The target is a bacterial (S)-ureidoglycine aminohydrolase cupin domain-containing protein.

Target sequence: MTAPAYSTSVDSDAYEPFEAGVVNWLRQDDDVAAGIWVCRPEEQPGIHEAEFEKNETIYIIEGRVRVEIVGGETYELGPGDSAAFVKGTVGRWKVLEAVKEFFVYS

Starting antibody Fv, with heavy chain (HC) and light chain (LC) each numbered sequentially: VH: QVQLVQSGAEVKKPGSSVKVSCKASGGSSSSGTYIWVRQAPGQGLEWMGRISLMFGITNYAQKFQGRVTITADKSTTTAYMELSSLRSEDTAVYYCARYGNFFKPYESLDWGQGTLVTVSS VL: DIQMTQSPSTLSASVGDRVTITCRASQSVKNGLAWYQQKPGKAPKLLIYKASNLASGVPSRFSGSGSGTEFTLTISSLQPDDFATYYCQQSKTYVYTFGQGTKLEIK

Computed backbone of the complex, before any changes:
């Protein structure tokens, strides 16, 4: 019996097209989806408002995003910053500088 | 489960345009990538383009660049494909399909029933 | 655009045979390769995604292998329902190119 193990790298060429930008998936199962998202501002033009269907935890590896929480504060996240959004949060997102983001949906 | 219903068959003259719709119904989703694929009689599948429903971002096959416009209406979960400057070789069945799982794209794909477009002189 | 080339164009086989269809990409698509089955008058059906993963509800006699530029679809024991045309499609880039198809006919 082998316990599952997962690994990936920002430098992997396993990225595939996503709704906007590309994703290098670390894990995609029913409970958890995780990976590295890469997106340039022109690949997600304008501001995107979305309600989270799952909890999302992120860490910004490179670049910069702005997140306006509906009914709350605005955050600008750059390299080294982490954030977590509980299921049901509605955010307005804008990619400010080409981003590499590690994310976990849980 | 999502069902994709396309608009009905059309007969067009060369030089005109056609706009085919693709409406998602049943198990609803406000996200997903729609693709358009055509198949001329007796020929293989030919990918035309895609649109991200949530973001409105499009990409087109080089062959159709400049003649195809793909749009979407997020509020009605409907994608549209418009092909202009029609020629007889554009006679084909036009399919839409949808990758609807945001967390597991490419693992499943729902197809519309196809729309026959006939271009005759 | 990445070009996808299938071989053979037509394949004749009998029920119970093991058949193999190949697909070659003009440049590496890593594992971003899907296989589809299509019967006359019907929309295509997804069989294999990401080179080797069986789509839901697809019989286990179908399998996919390969990575990079060369990929294989195998049917281990051909059934009557398997006579159809098969297509590969790459999904590594935003332009999801299809191969030209392989028609599998009854011998």
């Amino acid at each position: 019996m082998t316990a599952p193990a997962y690994s990936t790298s920002v430098d992997s060429d396993a990225y595939e097209p996503f709704e906007a930008g590309v994703v290098n998936w670390l894990r995609q199962d029913d409970d958890v989806a995780a990976g590295i998202w890469v997106c340039r501002p022109e690949e997600q033009p304008g501001i995107h408002e979305a309600e989270f269907e799952k909890n999302e935890t992120i860490y910004i590896i490179e670049g910069r995003v702005r997140v306006e929480i509906v009914g709350g504060e605005t955050y600008e996240l750059g390299p080294g910053d982490s954030a977590a959004f509980v299921k049901g949060t509605v955010g307005r997102w804008k990619v400010l500088e080409a981003v590499k983001e590690f994310f976990v949906y849980s | 489960q999502v069902q994709l219903v396309q608009s009905g068959a059309e007969v067009k003259k060369p030089g005109s345009s056609v706009k085919v719709s693709c409406k998602a119904s049943g198990g609803s989703s406000s996200s997903g990538t729609y693709i358009w694929v055509r198949q001329a009689p007796g020929q293989g599948l030919e990918w035309m383009g895609r649109i991200s429903l949530m973001f409105g971002i499009t990409n087109y096959a080089q062959k159709f660049q400049g003649r195809v416009t793909i749009t979407a209406d997020k509020s009605t979960t409907t994608a549209y494909m418009e092909l202009s400057s029609l020629r007889s070789e554009d006679t084909a069945v036009y399919y839409c399909a949808r990758y609807g799982n945001f967390f597991k794209p490419y693992e499943s794909l729902d197809w519309g029933q196809g729309t026959l477009v006939t271009v005759s002189s | 655009d990445i070009q996808m080339t299938q071989s053979p164009s037509t394949l004749s086989a009998s029920v119970g045979d093991r058949v193999t269809i190949t697909c070659r990409a003009s440049q590496s698509v890593k594992n971003g390769l899907a296989w589809y089955q299509q019967k006359p008058g019907k929309a295509p059906k997804l069989l294999i995604y990401k080179a080797s993963n069986l789509a839901s509800g697809v019989p286990s006699r179908f399998s996919g292998s390969g990575s990079g530029t060369e990929f294989t679809l195998t049917i281990s024991s051909l059934q009557p329902d398997d006579f159809a045309t098969y297509y590969c499609q790459q999904s590594k880039t935003y332009v999801y190119t299809f191969g030209q198809g392989t028609k599998l006919e009854i011998k």

All structures and outcomes here are model predictions, and none comes from an experiment.

## Variant 1

Problem: With the starting design as the running best, what does HC S52N do in CDR-H2?

Solution: It ranks worse. HC S52 lies against target E19 and hydrogen-bonds to both its backbone and its side chain. With asparagine, the model cannot place the antibody reliably. The longer amide may fit this spot poorly.

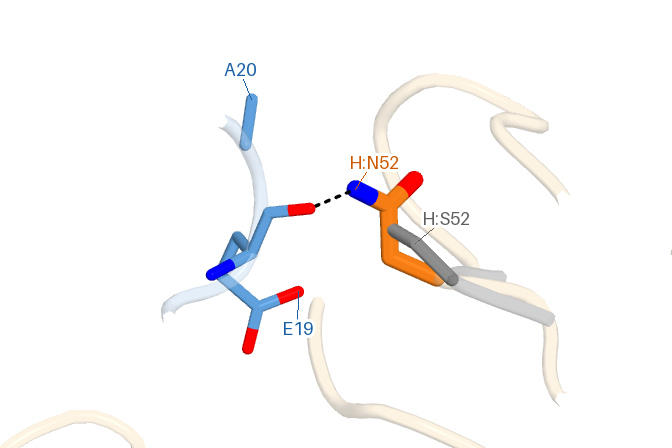
HC S52N beside target E19 and A20, with the old side chain gray, the new one orange and target residues blue. In every panel, a dashed line is a polar contact in that particular model; a bond that most other predictions lack is treated as absent in the text.

## Variant 2

Problem: How does HC F103M in CDR-H3 fare together with LC T93N in CDR-L3?

Solution: The ranking is about level, and neither mutation is kept. Methionine preserves the backbone hydrogen bond from HC 103 to target Q28 and still rests against target A33, K54 and Y105, trading E53 for V32. A flexible hydrophobic chain can apparently stand in for the ring. LC 93 only grazes target P17 either way.

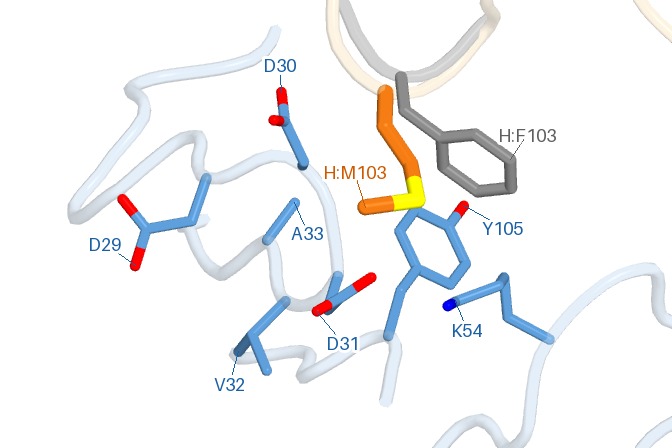
HC F103M among target V32, A33, K54 and Y105.

## Variant 3

Problem: What follows from HC T33S/M54L/E107R, one mutation in each heavy-chain CDR?

Solution: This variant ranks worse. HC 33 loses its faint touch on target E19, HC L54 gains packing and a backbone hydrogen bond there, and HC 107 makes no lasting contact in either form. Elsewhere, HC F103 lets go of target Q28 and E53, and HC I57 of target P45. These indirect losses may outweigh the gains.

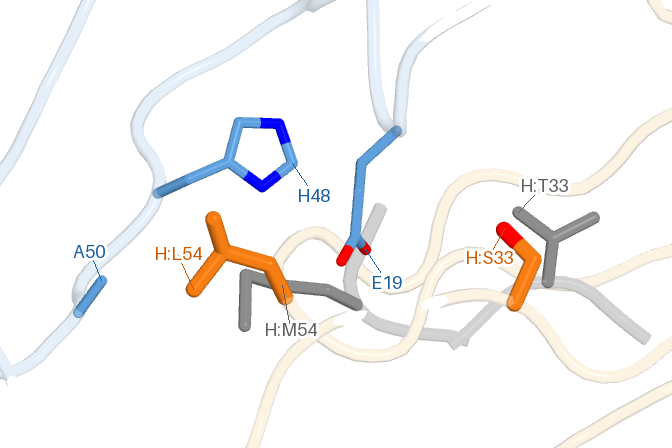
HC T33S/M54L near target E19, H48 and A50.

## Variant 4

Problem: Can CDR-H3 trade a charge for an amide through HC K104N?

Solution: The trade ranks worse. Lysine runs along target Q28 and D29 and forms a salt bridge with target D30. Asparagine is shorter and neutral, and the predicted placement becomes uncertain, suggesting that this acidic loop favors reach and positive charge.

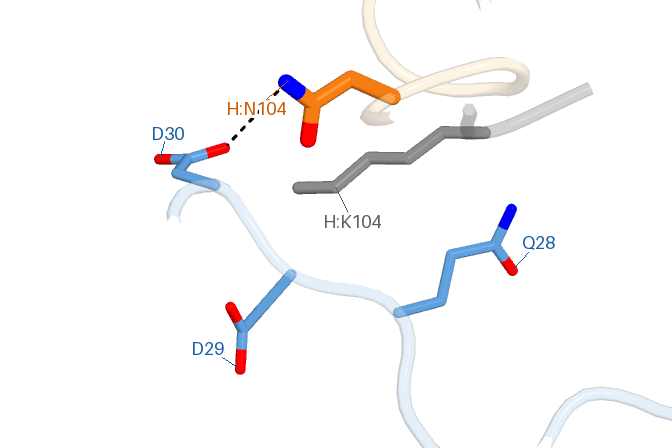
HC K104N beside target Q28, D29 and D30.

## Variant 5

Problem: What happens with HC R50I in CDR-H2 plus LC S91A/Y96I in CDR-L3?

Solution: The result ranks far worse, with no dependable docking. In the running best, HC R50 hydrogen-bonds to the backbone of target F18, LC Y96 leans on target P17, and LC S91 brushes target E16 and P17. Isoleucine supplies neither a side-chain hydrogen bond nor a flat ring, though the mutations cannot be judged separately.

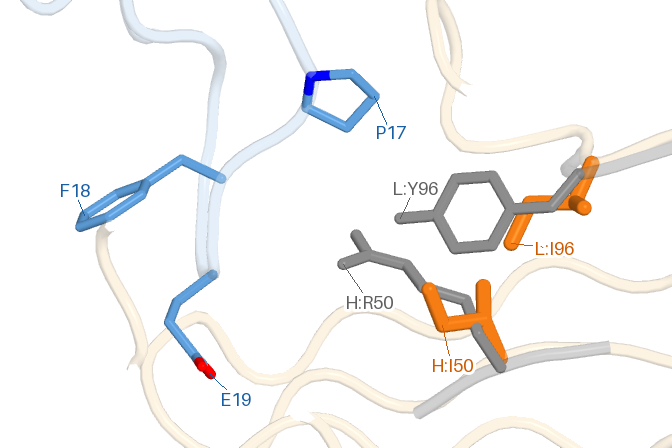
HC R50I and LC Y96I, laid onto the earlier design's pose, with target P17, F18 and E19.

## Variant 6

Problem: How does a more aliphatic CDR-L3, LC K92V/Y94L/Y96L, compare?

Solution: It ranks far worse, and the model settles on no clear arrangement. LC K92 had hydrogen-bonded to the backbone of target D13 and Y15, and LC Y94 to that of target G21, while both tyrosines touched target P17. Exposed backbone probably needs polar partners, which these side chains cannot be.

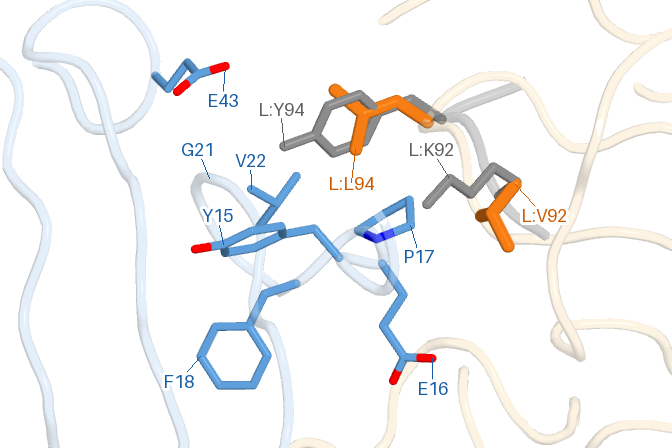
LC K92V/Y94L, laid onto the earlier design's pose, near target Y15, P17 and G21.

## Variant 7

Problem: Where does HC S52T with LC K92Y land?

Solution: Far worse is how this pair ranks, and its position on the target is unresolved. Threonine keeps a hydroxyl but adds a branch beside target E19. Tyrosine removes the amine suited to the backbone carbonyls of target D13 and Y15. Either could be responsible.

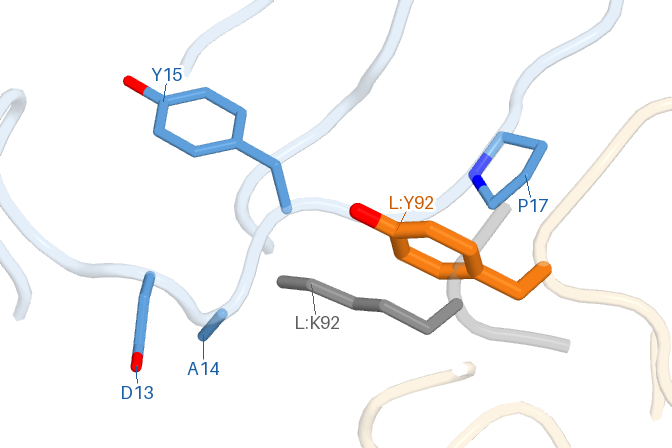
LC K92Y near target D13, A14, Y15 and P17.

## Variant 8

Problem: What comes of HC R50N with LC K30H/Y96M, which also involves CDR-L1?

Solution: The combination ranks worse. HC N50 no longer reaches the backbone of target F18. LC H30 gains contact with target A14 but replaces the salt bridge to target D13 with a hydrogen bond, while LC M96 still meets target P17. Losing positive charge against an acidic surface is a plausible cost.

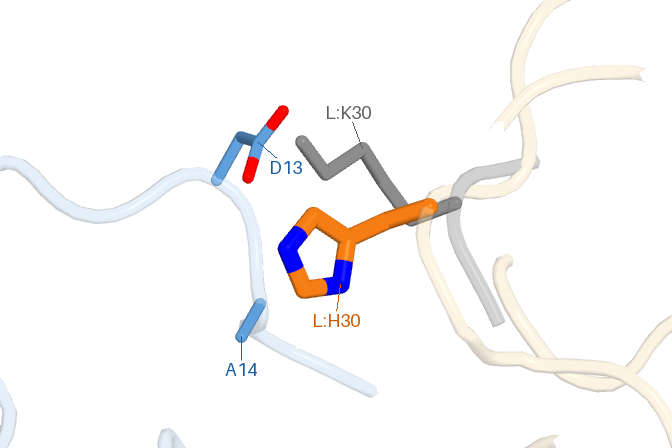
LC K30H with target D13 and A14.

## Variant 9

Problem: What does HC Y106N change in CDR-H3?

Solution: Asparagine ranks worse. Tyrosine lies along target E16 and hydrogen-bonds to the backbone of target P17. The amide hydrogen-bonds to E16 instead, which seemingly does not repay the lost surface and reach.

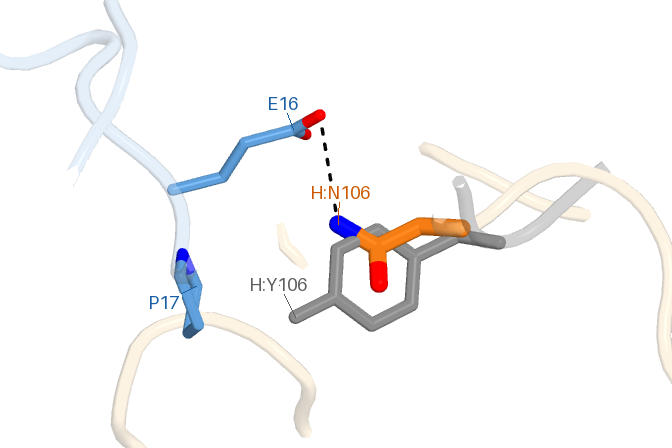
HC Y106N with target E16 and P17.

## Variant 10

Problem: Does LC K50R, in CDR-L2, make a difference?

Solution: It ranks about the same, so lysine stays. Both residues form a salt bridge with target E16 and a hydrogen bond with target Q28. Either long, positive side chain appears to serve.

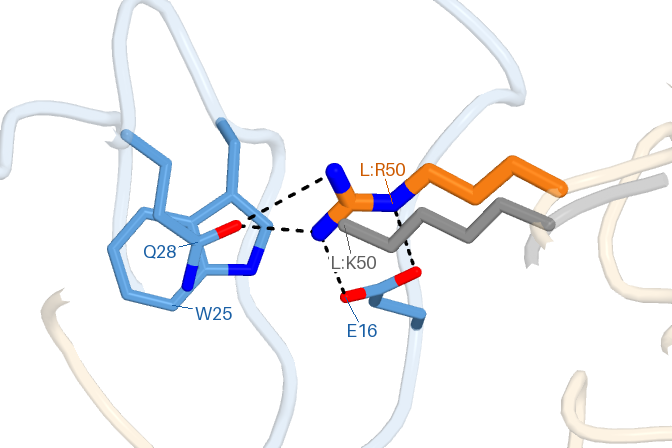
LC K50R among target E16, W25 and Q28.

## Variant 11

Problem: How does LC Y94K fare in CDR-L3?

Solution: Lysine ranks far worse and leaves the modelled complex in doubt. Tyrosine sets its ring against target P17 and hydrogen-bonds to the backbone of target G21. Lysine can donate hydrogen bonds too, so the rigid, flat ring is probably what is missed.

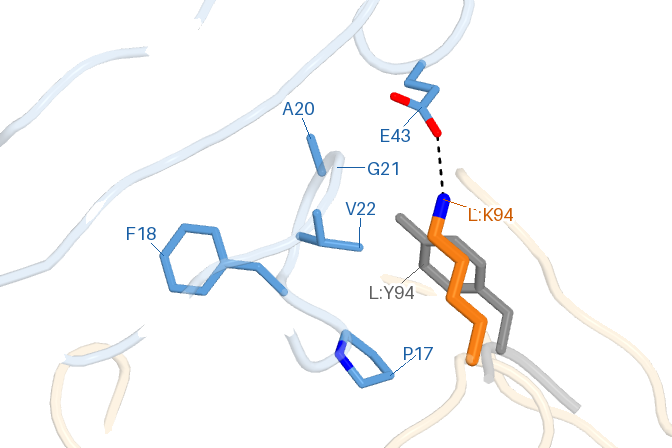
LC Y94K near target P17, G21, V22 and E43.

## Variant 12

Problem: What is the effect of HC R50K/F103R/P105I?

Solution: The set ranks far worse, without a trustworthy placement. It shortens the side chain that reached target F18, puts a positive charge into the patch around target A33, K54 and Y105, and removes the proline resting on target W25. Repulsion from target K54 or a looser CDR-H3 might contribute, but neither is isolated.

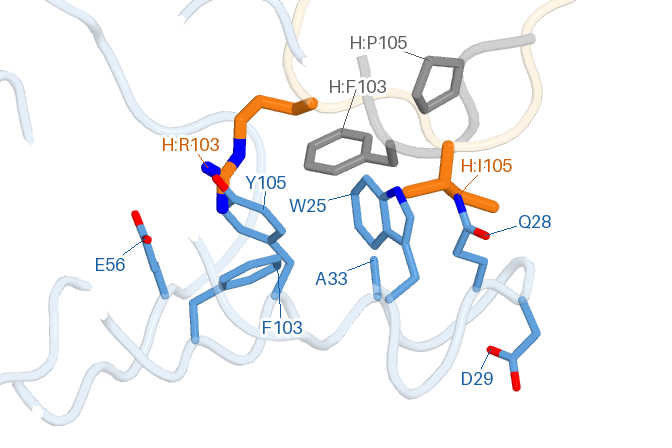
HC F103R/P105I, laid onto the earlier design's pose, near target W25, Q28, A33 and Y105.

## Variant 13

Problem: What does proline do in CDR-H2, as HC S52P?

Solution: It ranks better and becomes the running best. Proline gives up serine's hydrogen bonds to target E19 but stays packed against it, and HC I57 loses touch with target A20. The contacts do not explain the gain; perhaps the compact ring holds the loop in a favorable shape.

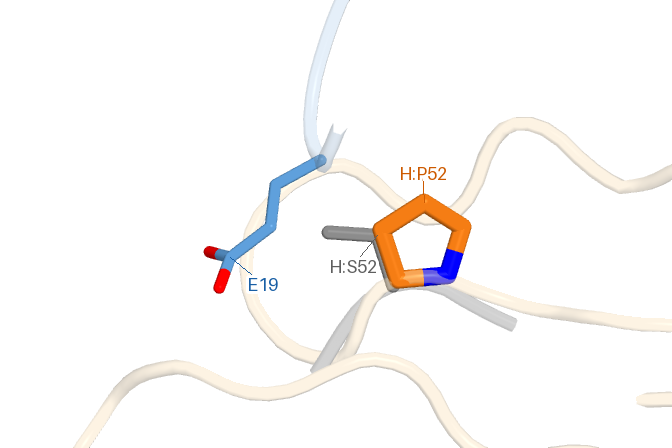
HC S52P against target E19.

## Variant 14

Problem: On top of HC P52, how does HC S31K/I57V/F103Y do?

Solution: Together they rank better, and all three enter the running best. HC K31, in CDR-H1, brings positive charge near target E19, E51 and E53, though it only skims them. HC V57 touches target E43 as well as P45. HC Y103 keeps its hold on target Q28, A33, K54 and Y105 but leaves E53. Charge complementarity may help, though no single mutation can be credited.

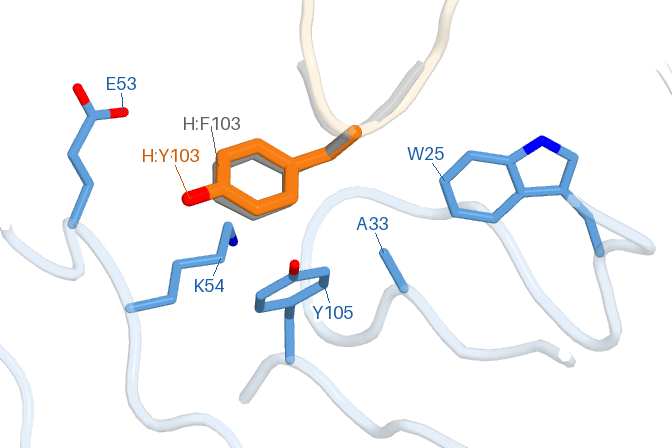
HC F103Y among target A33, E53, K54 and Y105.

## Variant 15

Problem: What about HC P52R, next to an acidic target residue?

Solution: Arginine ranks far worse, and proline stays. The model finds no convincing fit to replace proline's close contact with target E19. As with asparagine, the likely trouble is size, which a complementary charge does not offset.

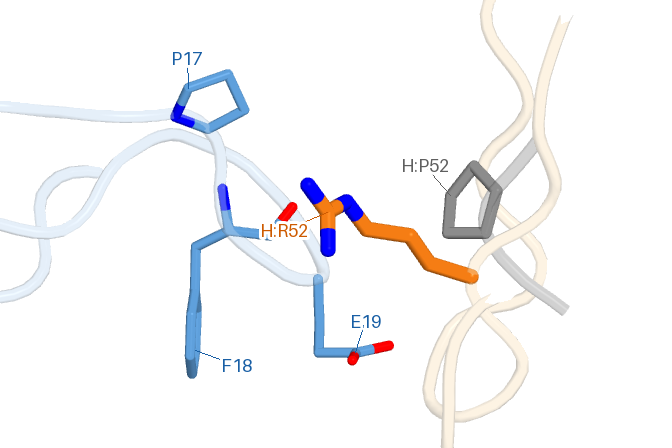
HC P52R near target P17, F18 and E19.

## Variant 16

Problem: How does HC F102I in CDR-H3 combine with LC G32N in CDR-L1?

Solution: The pair ranks better and joins the running best. HC I102 stays against target F18 and E19 while leaving target Y105. LC N32 hydrogen-bonds to target E16, where glycine had no stable contact, although LC K50 loses target Q28. HC K31 now hydrogen-bonds to the backbone of target E51, and HC Y103 to target E53. These new polar contacts may account for the gain, but either mutation could drive it.

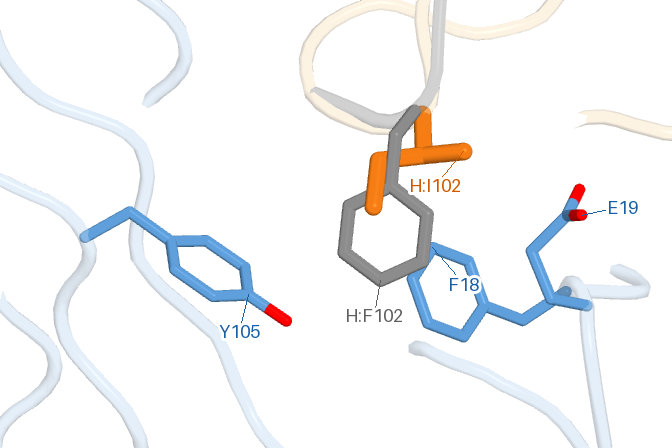
HC F102I with target F18, E19 and Y105.

## Variant 17

Problem: In this setting, what does HC T33S/M54L with LC Y94L produce?

Solution: It ranks far worse and is dropped. HC 33 keeps its hydrogen bond to target E19, and HC 54 its backbone bond to target H48. LC L94 retains only target P17, losing tyrosine's contact with target V22 and hydrogen bonds to target G21 and E43. That echoes LC Y94K, but the heavy-chain mutations may share the cost, since HC G32, Y103 and P105 also lose contacts.

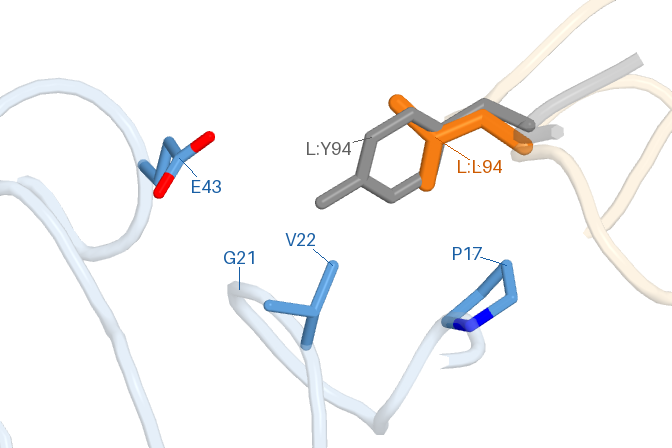
LC Y94L with target P17, G21, V22 and E43.

## Variant 18

Problem: What results from HC K31F/P52S, which restores the original serine?

Solution: This ranks worse, leaving the running best unchanged. HC F31 touches target E53 but loses the hydrogen bond to the backbone of target E51. HC S52 regains its bonds to target E19, while HC S29 loses target E53 and HC M54 loses target H48. The result agrees with the earlier preference for proline, though the lost lysine may matter too.

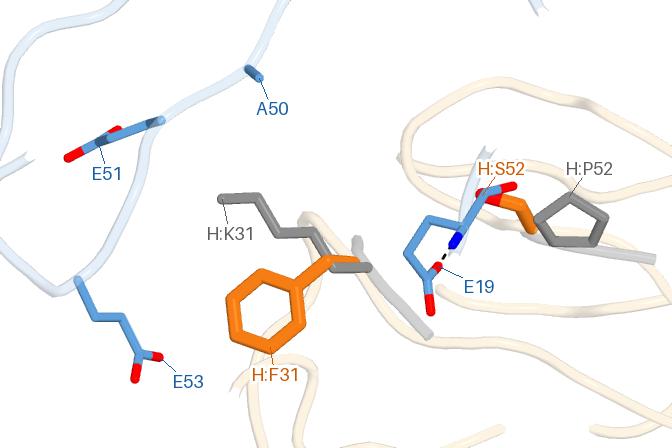
HC K31F/P52S near target E19, A50, E51 and E53.

## What the predictions favor

The overall best is variant 16, carrying HC S31K/S52P/I57V/F102I/F103Y and LC G32N. It ranks far better than the start, with a confidently predicted interface.

Final sequence: VH: QVQLVQSGAEVKKPGSSVKVSCKASGGSSSKGTYIWVRQAPGQGLEWMGRIPLMFGVTNYAQKFQGRVTITADKSTTTAYMELSSLRSEDTAVYYCARYGNIYKPYESLDWGQGTLVTVSS VL: DIQMTQSPSTLSASVGDRVTITCRASQSVKNNLAWYQQKPGKAPKLLIYKASNLASGVPSRFSGSGSGTEFTLTISSLQPDDFATYYCQQSKTYVYTFGQGTKLEIK

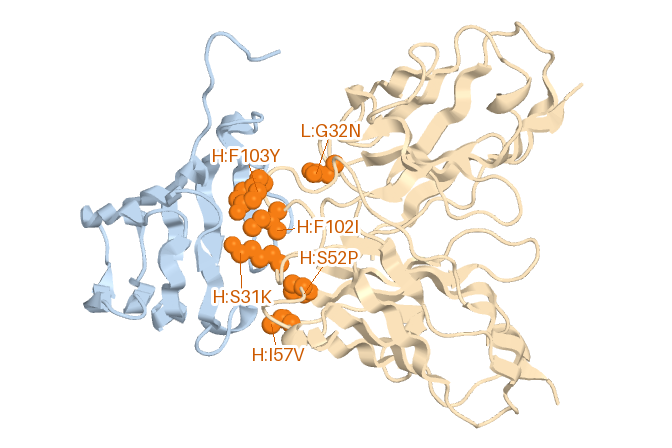
The whole final complex, with the target pale blue, the binder pale orange and side chains that differ from the start as orange spheres.

The predictions favor a binder that follows the target loop from D13 to G21, offering flat rings and hydrogen-bond donors. Tyrosines at LC 94 and HC 106 have the clearest support, with LC Y96 alongside. HC R50 and LC K92 reach the loop's backbone, though they were changed only in combinations.

Acidic target residues favor positive or polar partners: HC K104 for D30, lysine or arginine at LC 50 for E16, and, less certainly, LC K30 for D13, LC N32 for E16 and HC K31 near E51 and E53. Around target E19, compact proline is preferred at HC 52, with hydrophobic HC F55 and I102 also in contact. HC 103 suits an aromatic or hydrophobic side chain against target K54 and Y105, while HC P105 rests on target W25.

The predictions argue against crowding HC 52, shortening HC K104 or Y106 to asparagine, and stripping CDR-L3 of its rings and polar groups. Even on this acidic surface, added positive charge is disfavored where shape seems to matter more, at HC 52 and LC 94.